# Mutating a minibinder against coactosin-like protein

The target was coactosin-like protein from Pancrustacea.

Target sequence: MPLMYALNFRAVFKYDGSQVMVAAKGQTFDDFKSQFGDDERAFAYIRLLTGDEMSKRAKFLMVTWVGTGVSPIKKAKMSTDKALVKEVLANFAVELTLESAHELDHEAFLQELVKAGGANYGTGVRE

Starting binder sequence: DDEEERRNYKRALRKFKRKLAVVAKKLKKGAGGKKRKKLKKKLRRLKQVIQITYQLLYGEEEGAKKMKKYEKEVDAFLNN

Co-folded model of the target and the binder:
């Protein structure tokens, strides 16, 4: 089954000049990873399904991508613009700041959601 | 789900537009000096979040068309 369930990136934001804009949406982790380069600044809002087949739960991550080639001035601007994105996209369990392609890892994202959920990890029905 | 998410974006859009209307009215009344600069900065910020919300609701192309129309309405109010 080639189903890439568990990740849906609801929005990838990139810069057009000084303005943050929605640049991409998609449903596969490979498409998601292709959005980020060493010279790019981006934000991403990602929906992940967690839990088992009987109690799947949607959880959201906010990702800030700061490519290693991004200048300090451009990095500083991102802090202000992240606040803008968060005014619209406030529903997320985890926020991550990433700079290396190896950090774009589906299992790592799931583990961060588990850590944020604490003792509630599992089926959800046990709540 | 997608429908609830869209409802949330529409609610946010209405909220941001109401906030923008308040700022625009204050600018039209002729606020000056530092107060005017702060209001212009807030207006720009509100336009940015409204633009993002249009893009989330309607995609890049249709969102841009709706935002362009909205900006013309705001400019007409401020210049009238």
């Amino acid at each position: 089954m080639p189903l890439m369930y568990a990740l849906n990136f609801r929005a990838v934001f990139k810069y057009d000049g000084s303005q943050v804009m929605v640049a991409a949406k998609g449903q596969t982790f490979d498409d998601f990873k292709s959005q980020f380069g060493d010279d790019e600044r981006a934000f991403a809002y990602i929906r992940l399904l967690t839990g088992d087949e009987m109690s799947k739960r949607a959880k959201f991550l906010m990702v800030t991508w700061v490519g290693t080639g991004v200048s300090p001035i451009k990095k500083a601007k991102m802090s202000t613009d992240k606040a803008l994105v968060k005014e619209v996209l406030a529903n997320f369990a985890v926020e991550l700041t990433l700079e290396s392609a190896h950090e774009l890892d589906h299992e790592a994202f799931l583990q961060e959601l588990v850590k944020a959920g604490g003792a509630n990890y599992g089926t959800g029905v046990r709540e | 789900d997608d429908e609830e998410e869209r409802r949330n974006y529409k609610r946010a859009l209405r909220k941001f537009k109401r906030k923008l209307a308040v700022v625009a009215k204050k600018l039209k009344k002729g606020a000056g000096g530092k107060k005017r600069k702060k209001l212009k900065k807030k207006l720009r910020r509100l336009k940015q979040v409204i633009q993002i919300t249009y893009q989330l609701l309607y995609g890049e192309e249709e969102g841009a068309k709706k935002m362009k129309k909205y900006e013309k309405e705001v400019d007409a109010f401020l210049n009238n």

All structures and outcomes described here were computed predictions, unverified by measurement.

## R45L+Q55I

The starting design was the first reference, meaning the best design so far. On its second helix, R45 touched target L84 and formed a salt bridge with target E87, while Q55 lay against target M21 and V22 and hydrogen-bonded to the V22 backbone. The R45L+Q55I variant was predicted to engage the target far less strongly than the reference did. It could not be placed reliably on the target, perhaps because two polar anchors had been removed together.

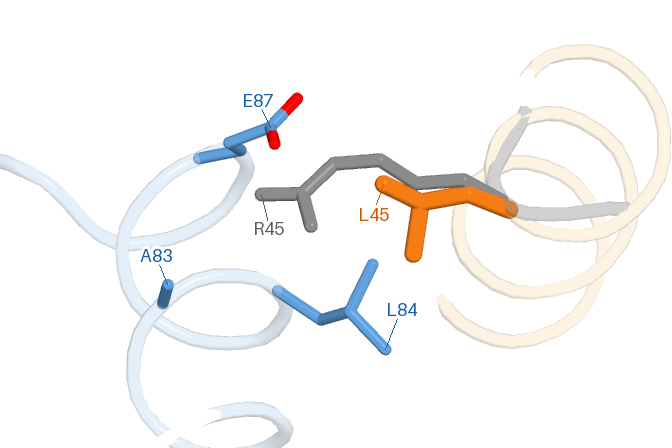
R45L overlaid on the reference pose near target A83, L84 and E87, with the old side chain gray, the new one orange and target residues blue. These views use one predicted model apiece and draw its polar contacts as dashes; the text follows the consensus of the predictions, so the two can differ.

## Y9Q

Binder Y9, on the first helix, rested against target L89. For the Y9Q variant, the modelled interface bound worse. Glutamine found no lasting partner, and binder L56 also lost target L89, suggesting that the ring had helped seat this region.

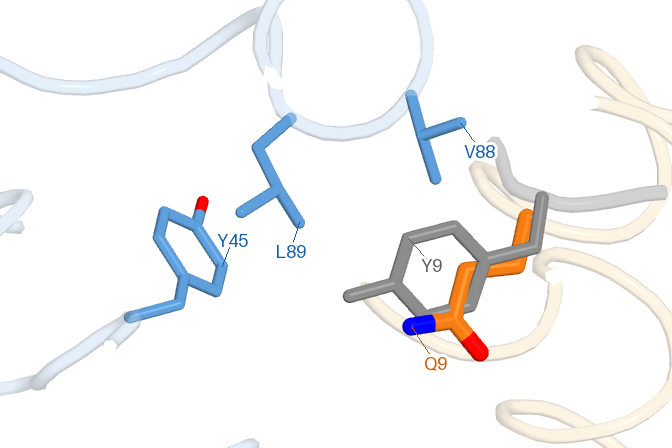
Y9Q beside target Y45, V88 and L89.

## E5Q+Q55T

Binder E5, on the first helix, formed a salt bridge with target R10, while binder Q55 held target M21 and V22. The binder with E5Q+Q55T was predicted to underperform the reference. Q5 made only a hydrogen bond to R10, and T55 touched V22 without bonding to its backbone. Contacts with target K25 and L89 also disappeared. Either mutation could have been responsible.

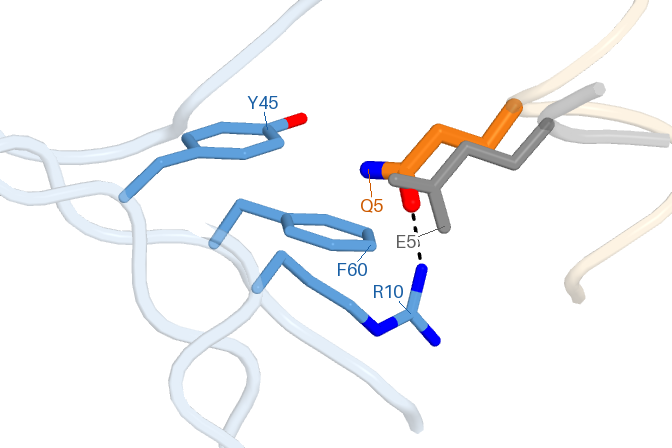
E5Q beside target R10, Y45 and F60.

## I52L

Binder I52, on the second helix, touched target F13. The I52L variant was predicted to engage the target more strongly than the reference did, and became the new reference. Leucine reached target F13, V20, M21 and V88, probably because branching farther from the backbone suited this hydrophobic patch. Binder D2 gained a salt bridge with target R47 and binder L56 met F13, although contacts with target K25 and L89 were lost.

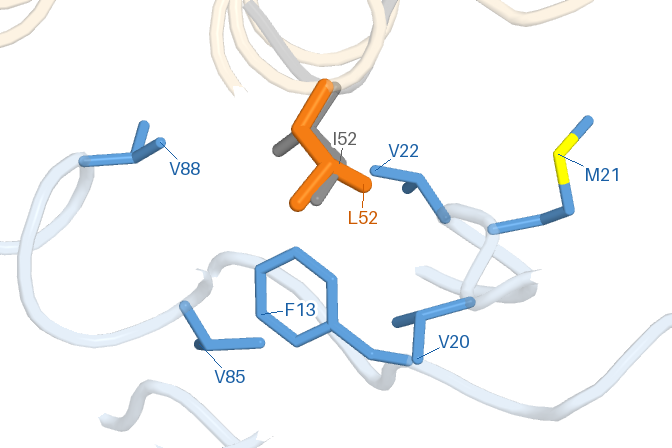
I52L among target F13, V20, M21 and V88.

## L52V

Binder L52 spanned target F13, V20, M21 and V88. For the L52V variant, computed binding was worse. Valine retained only F13, apparently being too short to fill the patch.

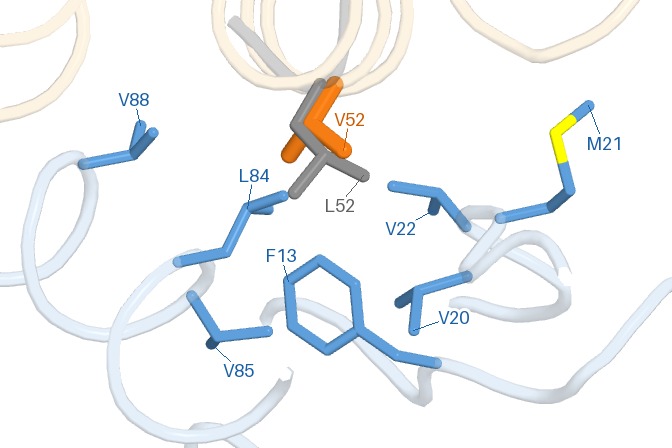
L52V among target F13, V20, M21 and V88.

## E5M

Binder E5 lay along target R10 and paired with its charge. The binder with E5M was expected to underperform the reference. Methionine touched target R10, Y45 and F60, but the salt bridge was gone, as was the one between binder D2 and target R47. Added hydrophobic contact seemed a poor exchange for charge pairing.

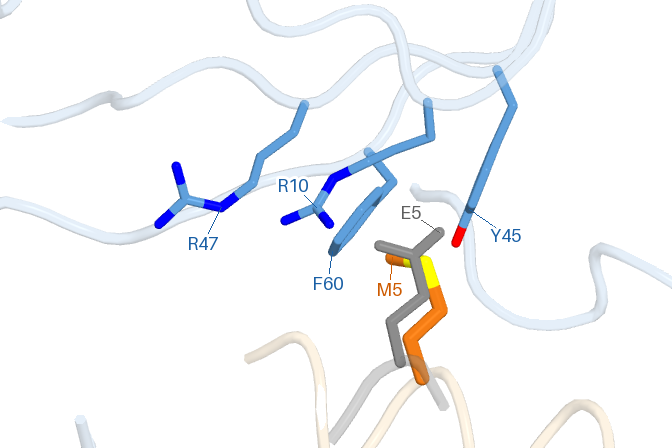
E5M beside target R10, Y45, R47 and F60.

## E5M+T53L

Binder E5 paired with target R10, while T53, on the binder's second helix, only grazed target V88. The E5M+T53L variant engaged the target less strongly than the reference in the prediction. L53 settled against V88, but binder F16 lost its own contact there. M5 touched target Y45 and F60, and the same salt bridges were missing, a loss that leucine apparently could not offset.

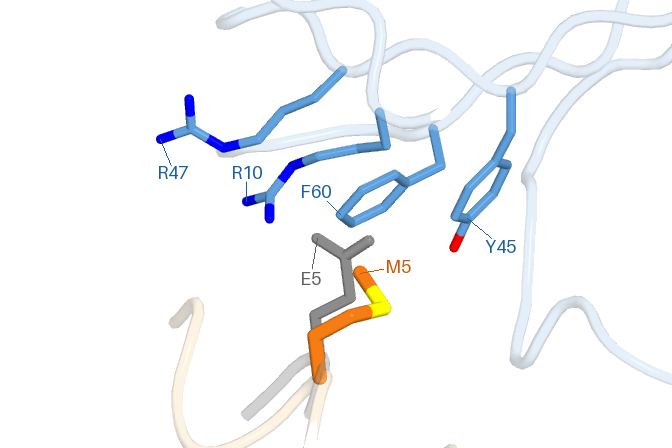
E5M in the double variant, near target R10, Y45, R47 and F60.

## F16Y+L56V

On the binder's first helix, F16 covered target E87 and V88; on its second, L56 touched target F13 and V22. For the F16Y+L56V variant, the modelled interface bound far worse. Y16 exchanged packing for a hydrogen bond to the E87 backbone, and V56 kept only F13. Thinner hydrophobic contact at both sites was a plausible cause, though their effects were not separated.

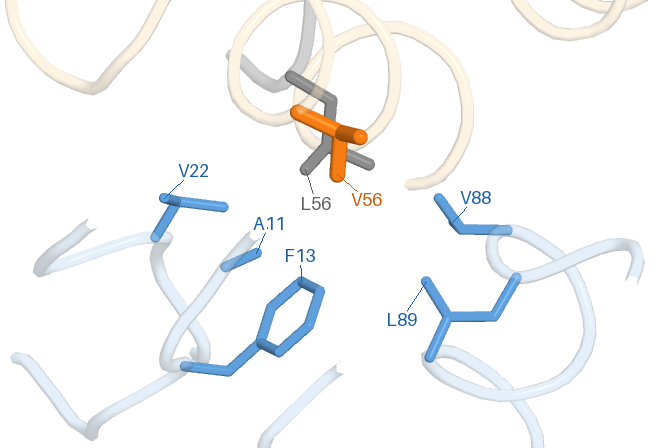
L56V near target F13, V22 and V88.

## Q55I

Binder Q55 touched target M21 and V22 and hydrogen-bonded to the latter's backbone. The binder with Q55I was predicted to fall short of the reference. Isoleucine kept only the V22 packing, and binder R45 lost its salt bridge with target E87. As with threonine earlier, the backbone bond vanished, suggesting that glutamine's reach and amide both mattered.

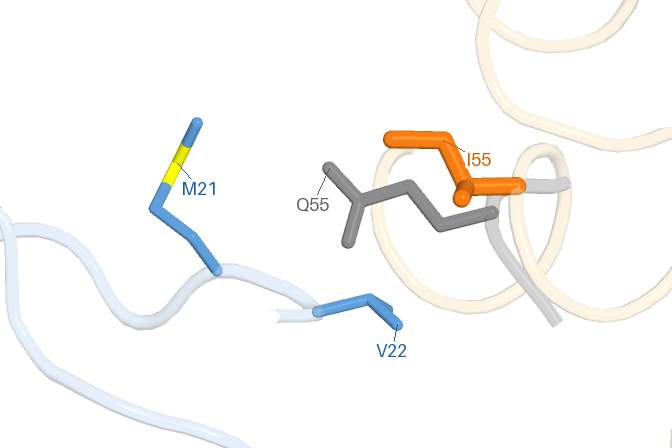
Q55I beside target M21 and V22.

## Q48R

Binder Q48, on the second helix, leaned on target L84. The Q48R variant was predicted to engage the target about as strongly as the reference did, and was not kept. Arginine preserved that contact, which probably depended more on the side chain's stem than on its tip.

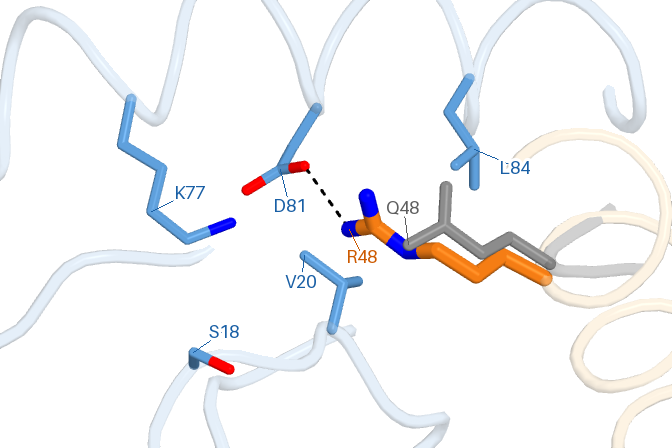
Q48R near target V20, D81 and L84.

## E60Q

Binder E60, on the third helix, had no stable target partner. For the E60Q variant, computed binding was essentially unchanged, so the reference stood. Glutamine hydrogen-bonded to the backbone of target V22, perhaps gaining little over a bond with water.

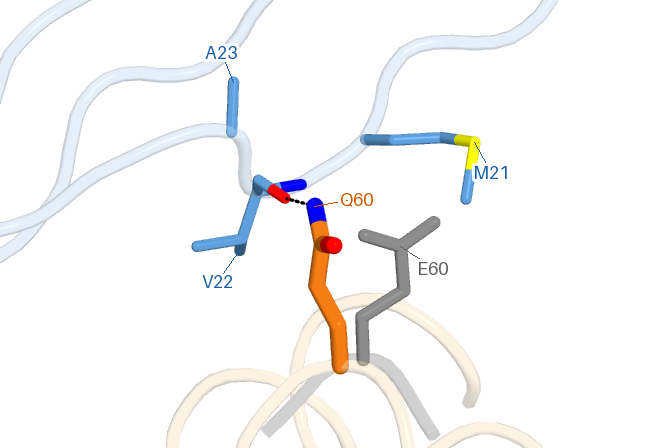
E60Q near target M21, V22 and A23.

## Q51T+L52F

Binder Q51 hydrogen-bonded to target Q19, and its neighbor L52 occupied the patch around target F13. The binder with Q51T+L52F was predicted to underperform the reference by a wide margin. T51 made no lasting contact, while F52 kept target F13 and V20 but traded M21 and V88 for L84 and V85. Binder L56 also lost F13. The ring may have been too bulky, although the missing hydrogen bond could have contributed.

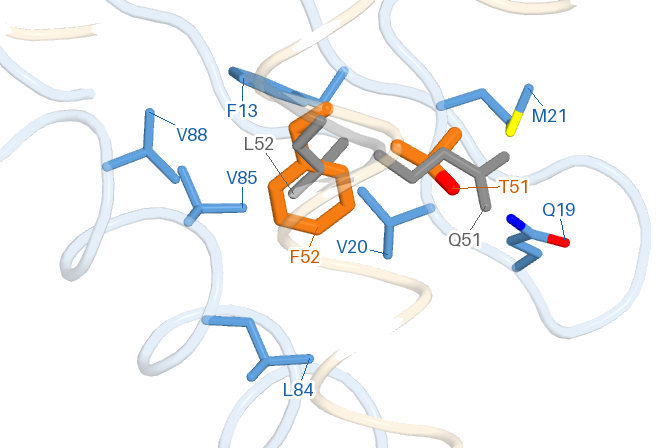
Q51T+L52F near target F13, Q19, V20, L84 and V85.

## L43R

Binder L43, on the second helix, made no persistent target contact. The L43R variant was expected to engage the target about as strongly as the reference did, and was set aside. Arginine also stayed clear of the target, which likely explained the tie.

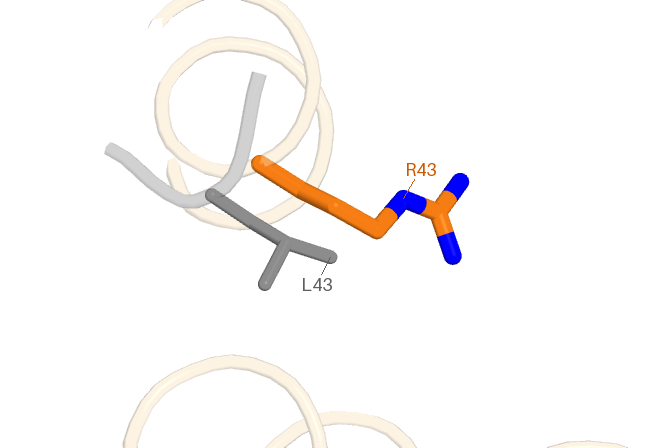
L43R, with no target residue close enough to draw.

## N8H+V49Q

On the binder's first helix, N8 lacked a steady partner; on its second, V49 touched target L84 and V88. For the N8H+V49Q variant, the modelled interface bound far better, and both mutations joined I52L in the reference.

H8 hydrogen-bonded to the backbone of target V88, L89 and A90 and nestled against the last two. Q49 preserved valine's contacts while adding hydrogen bonds to target E87 and the L84 backbone. Binder Y9 also reached V88. Together, the mutations probably satisfied exposed polar groups where the target helix gave way to a loop, but neither was tested alone.

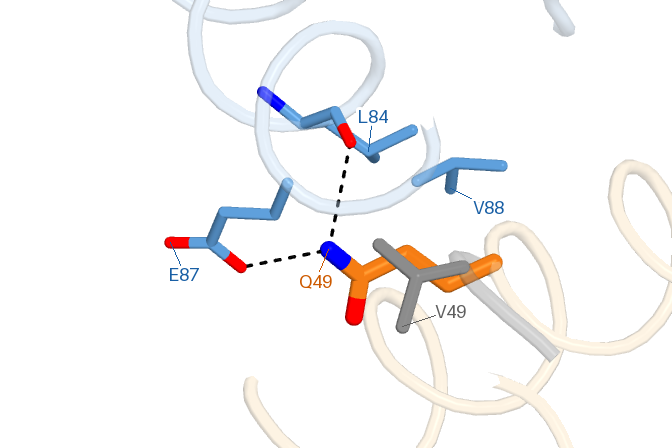
V49Q beside target L84, E87 and V88.

## Y9L+L46H

Binder Y9 now rested on target V88, while L46, on the binder's second helix, had no regular target contact. The binder with Y9L+L46H was predicted to underperform the reference. L9 only brushed V88, and H46 found no partner. As with Y9Q, losing the ring was a likely cause, though H46 might have disturbed the binder's own packing.

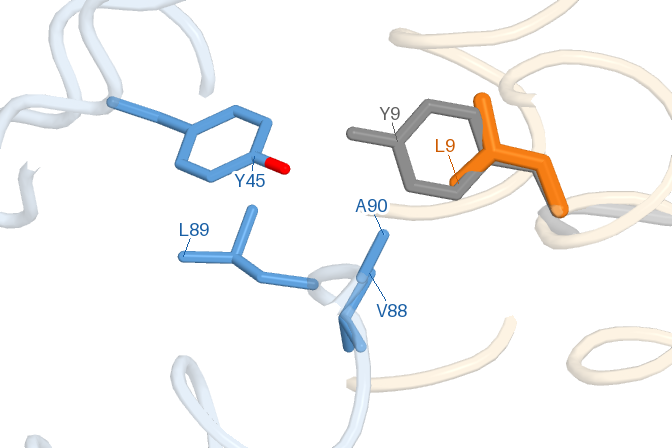
Y9L near target V88, L89 and A90.

## F16L

Binder F16 lay across target E87 and V88. The F16L variant was predicted to engage the target less strongly than the reference did. Leucine scarcely reached V88, suggesting that covering this surface took the longer, flatter phenylalanine.

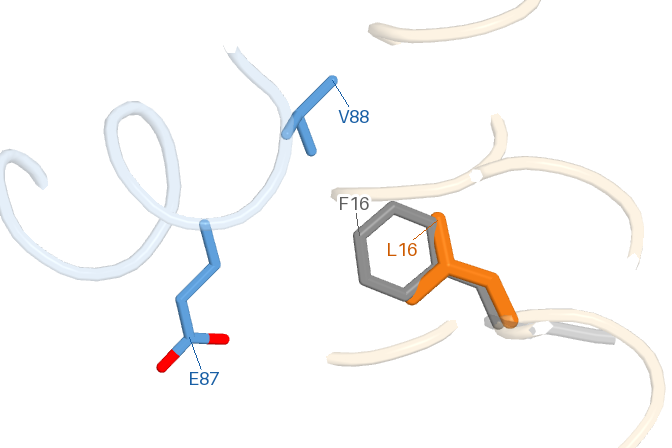
F16L beside target E87 and V88.

## K65E

Binder K65, on the third helix, sat outside the interface. For the K65E variant, the modelled interface bound about the same, and the mutation was dropped. Glutamate likewise made no steady contact, so the reversed charge was probably too distant to matter.

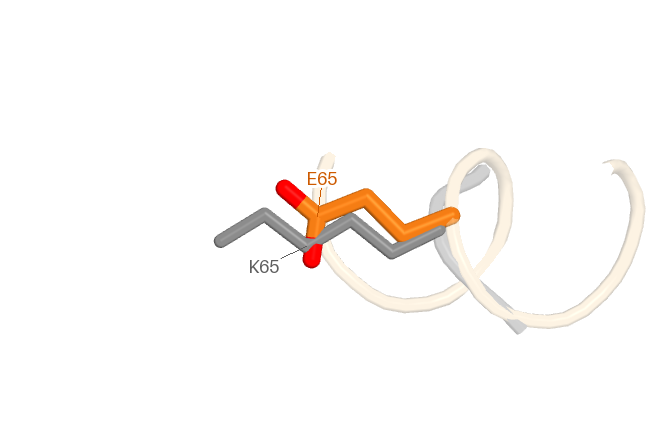
K65E, with no target residue near enough to show.

## Q49V+Q51L

Binder Q49 hydrogen-bonded to target L84 and E87 and touched L84 and V88, while binder Q51 now lay against target M21. The binder with Q49V+Q51L was expected to underperform the reference. V49 kept the packing without the hydrogen bonds, L51 touched target Q19, and binder H8 lost its bond to target A90. This fitted a role for the Q49 amide, although Q51L could have shared the cost.

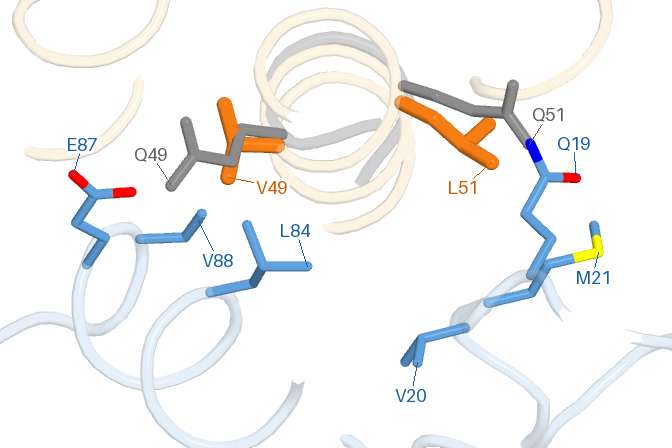
Q49V+Q51L near target Q19, M21, L84, E87 and V88.

## N8H+V49Q+I52L

The best design carried N8H+V49Q+I52L and was predicted to bind far better than the starting binder, with a confidently modelled interface.

Final binder sequence: DDEEERRHYKRALRKFKRKLAVVAKKLKKGAGGKKRKKLKKKLRRLKQQIQLTYQLLYGEEEGAKKMKKYEKEVDAFLNN

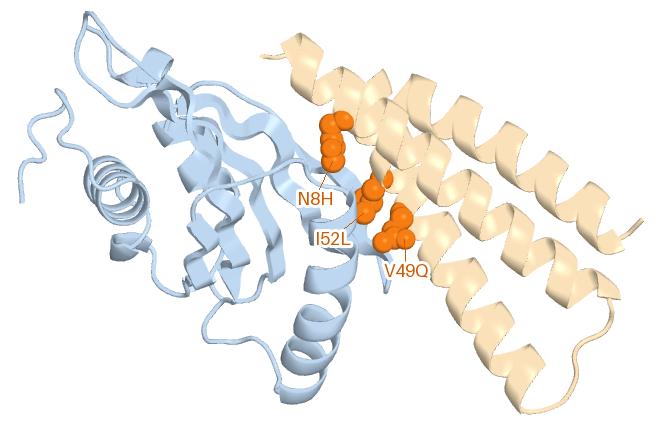
The final complex, with the target pale blue, the binder pale orange and the mutated side chains as orange spheres.

## What the target wanted from a binder

The predictions favored a closely fitted hydrophobic center, with binder L52 on target F13, V20 and M21, and binder L56 on target F13 and V22. Beside it, the rings of binder Y9 and F16 covered target V88.

Around that center, they favored polar side chains able to reach the target's backbone: binder H8 at target V88 to A90, binder Q49 at target L84, and binder Q55 at target V22. Complementary charges completed the interface, with binder D1, D2 and E5 facing the target's R10 and R47, and binder R45 pairing with target E87.

The predictions disfavored isoleucine or valine at binder position 52, removing the ring at 9 or 16, and replacing E5 or Q55 with hydrophobic residues. F52, Y16 and V56 appeared only in double variants, which fared very poorly. The substitutions tried at binder positions 43, 48, 60 and 65 were tolerated but offered no predicted gain.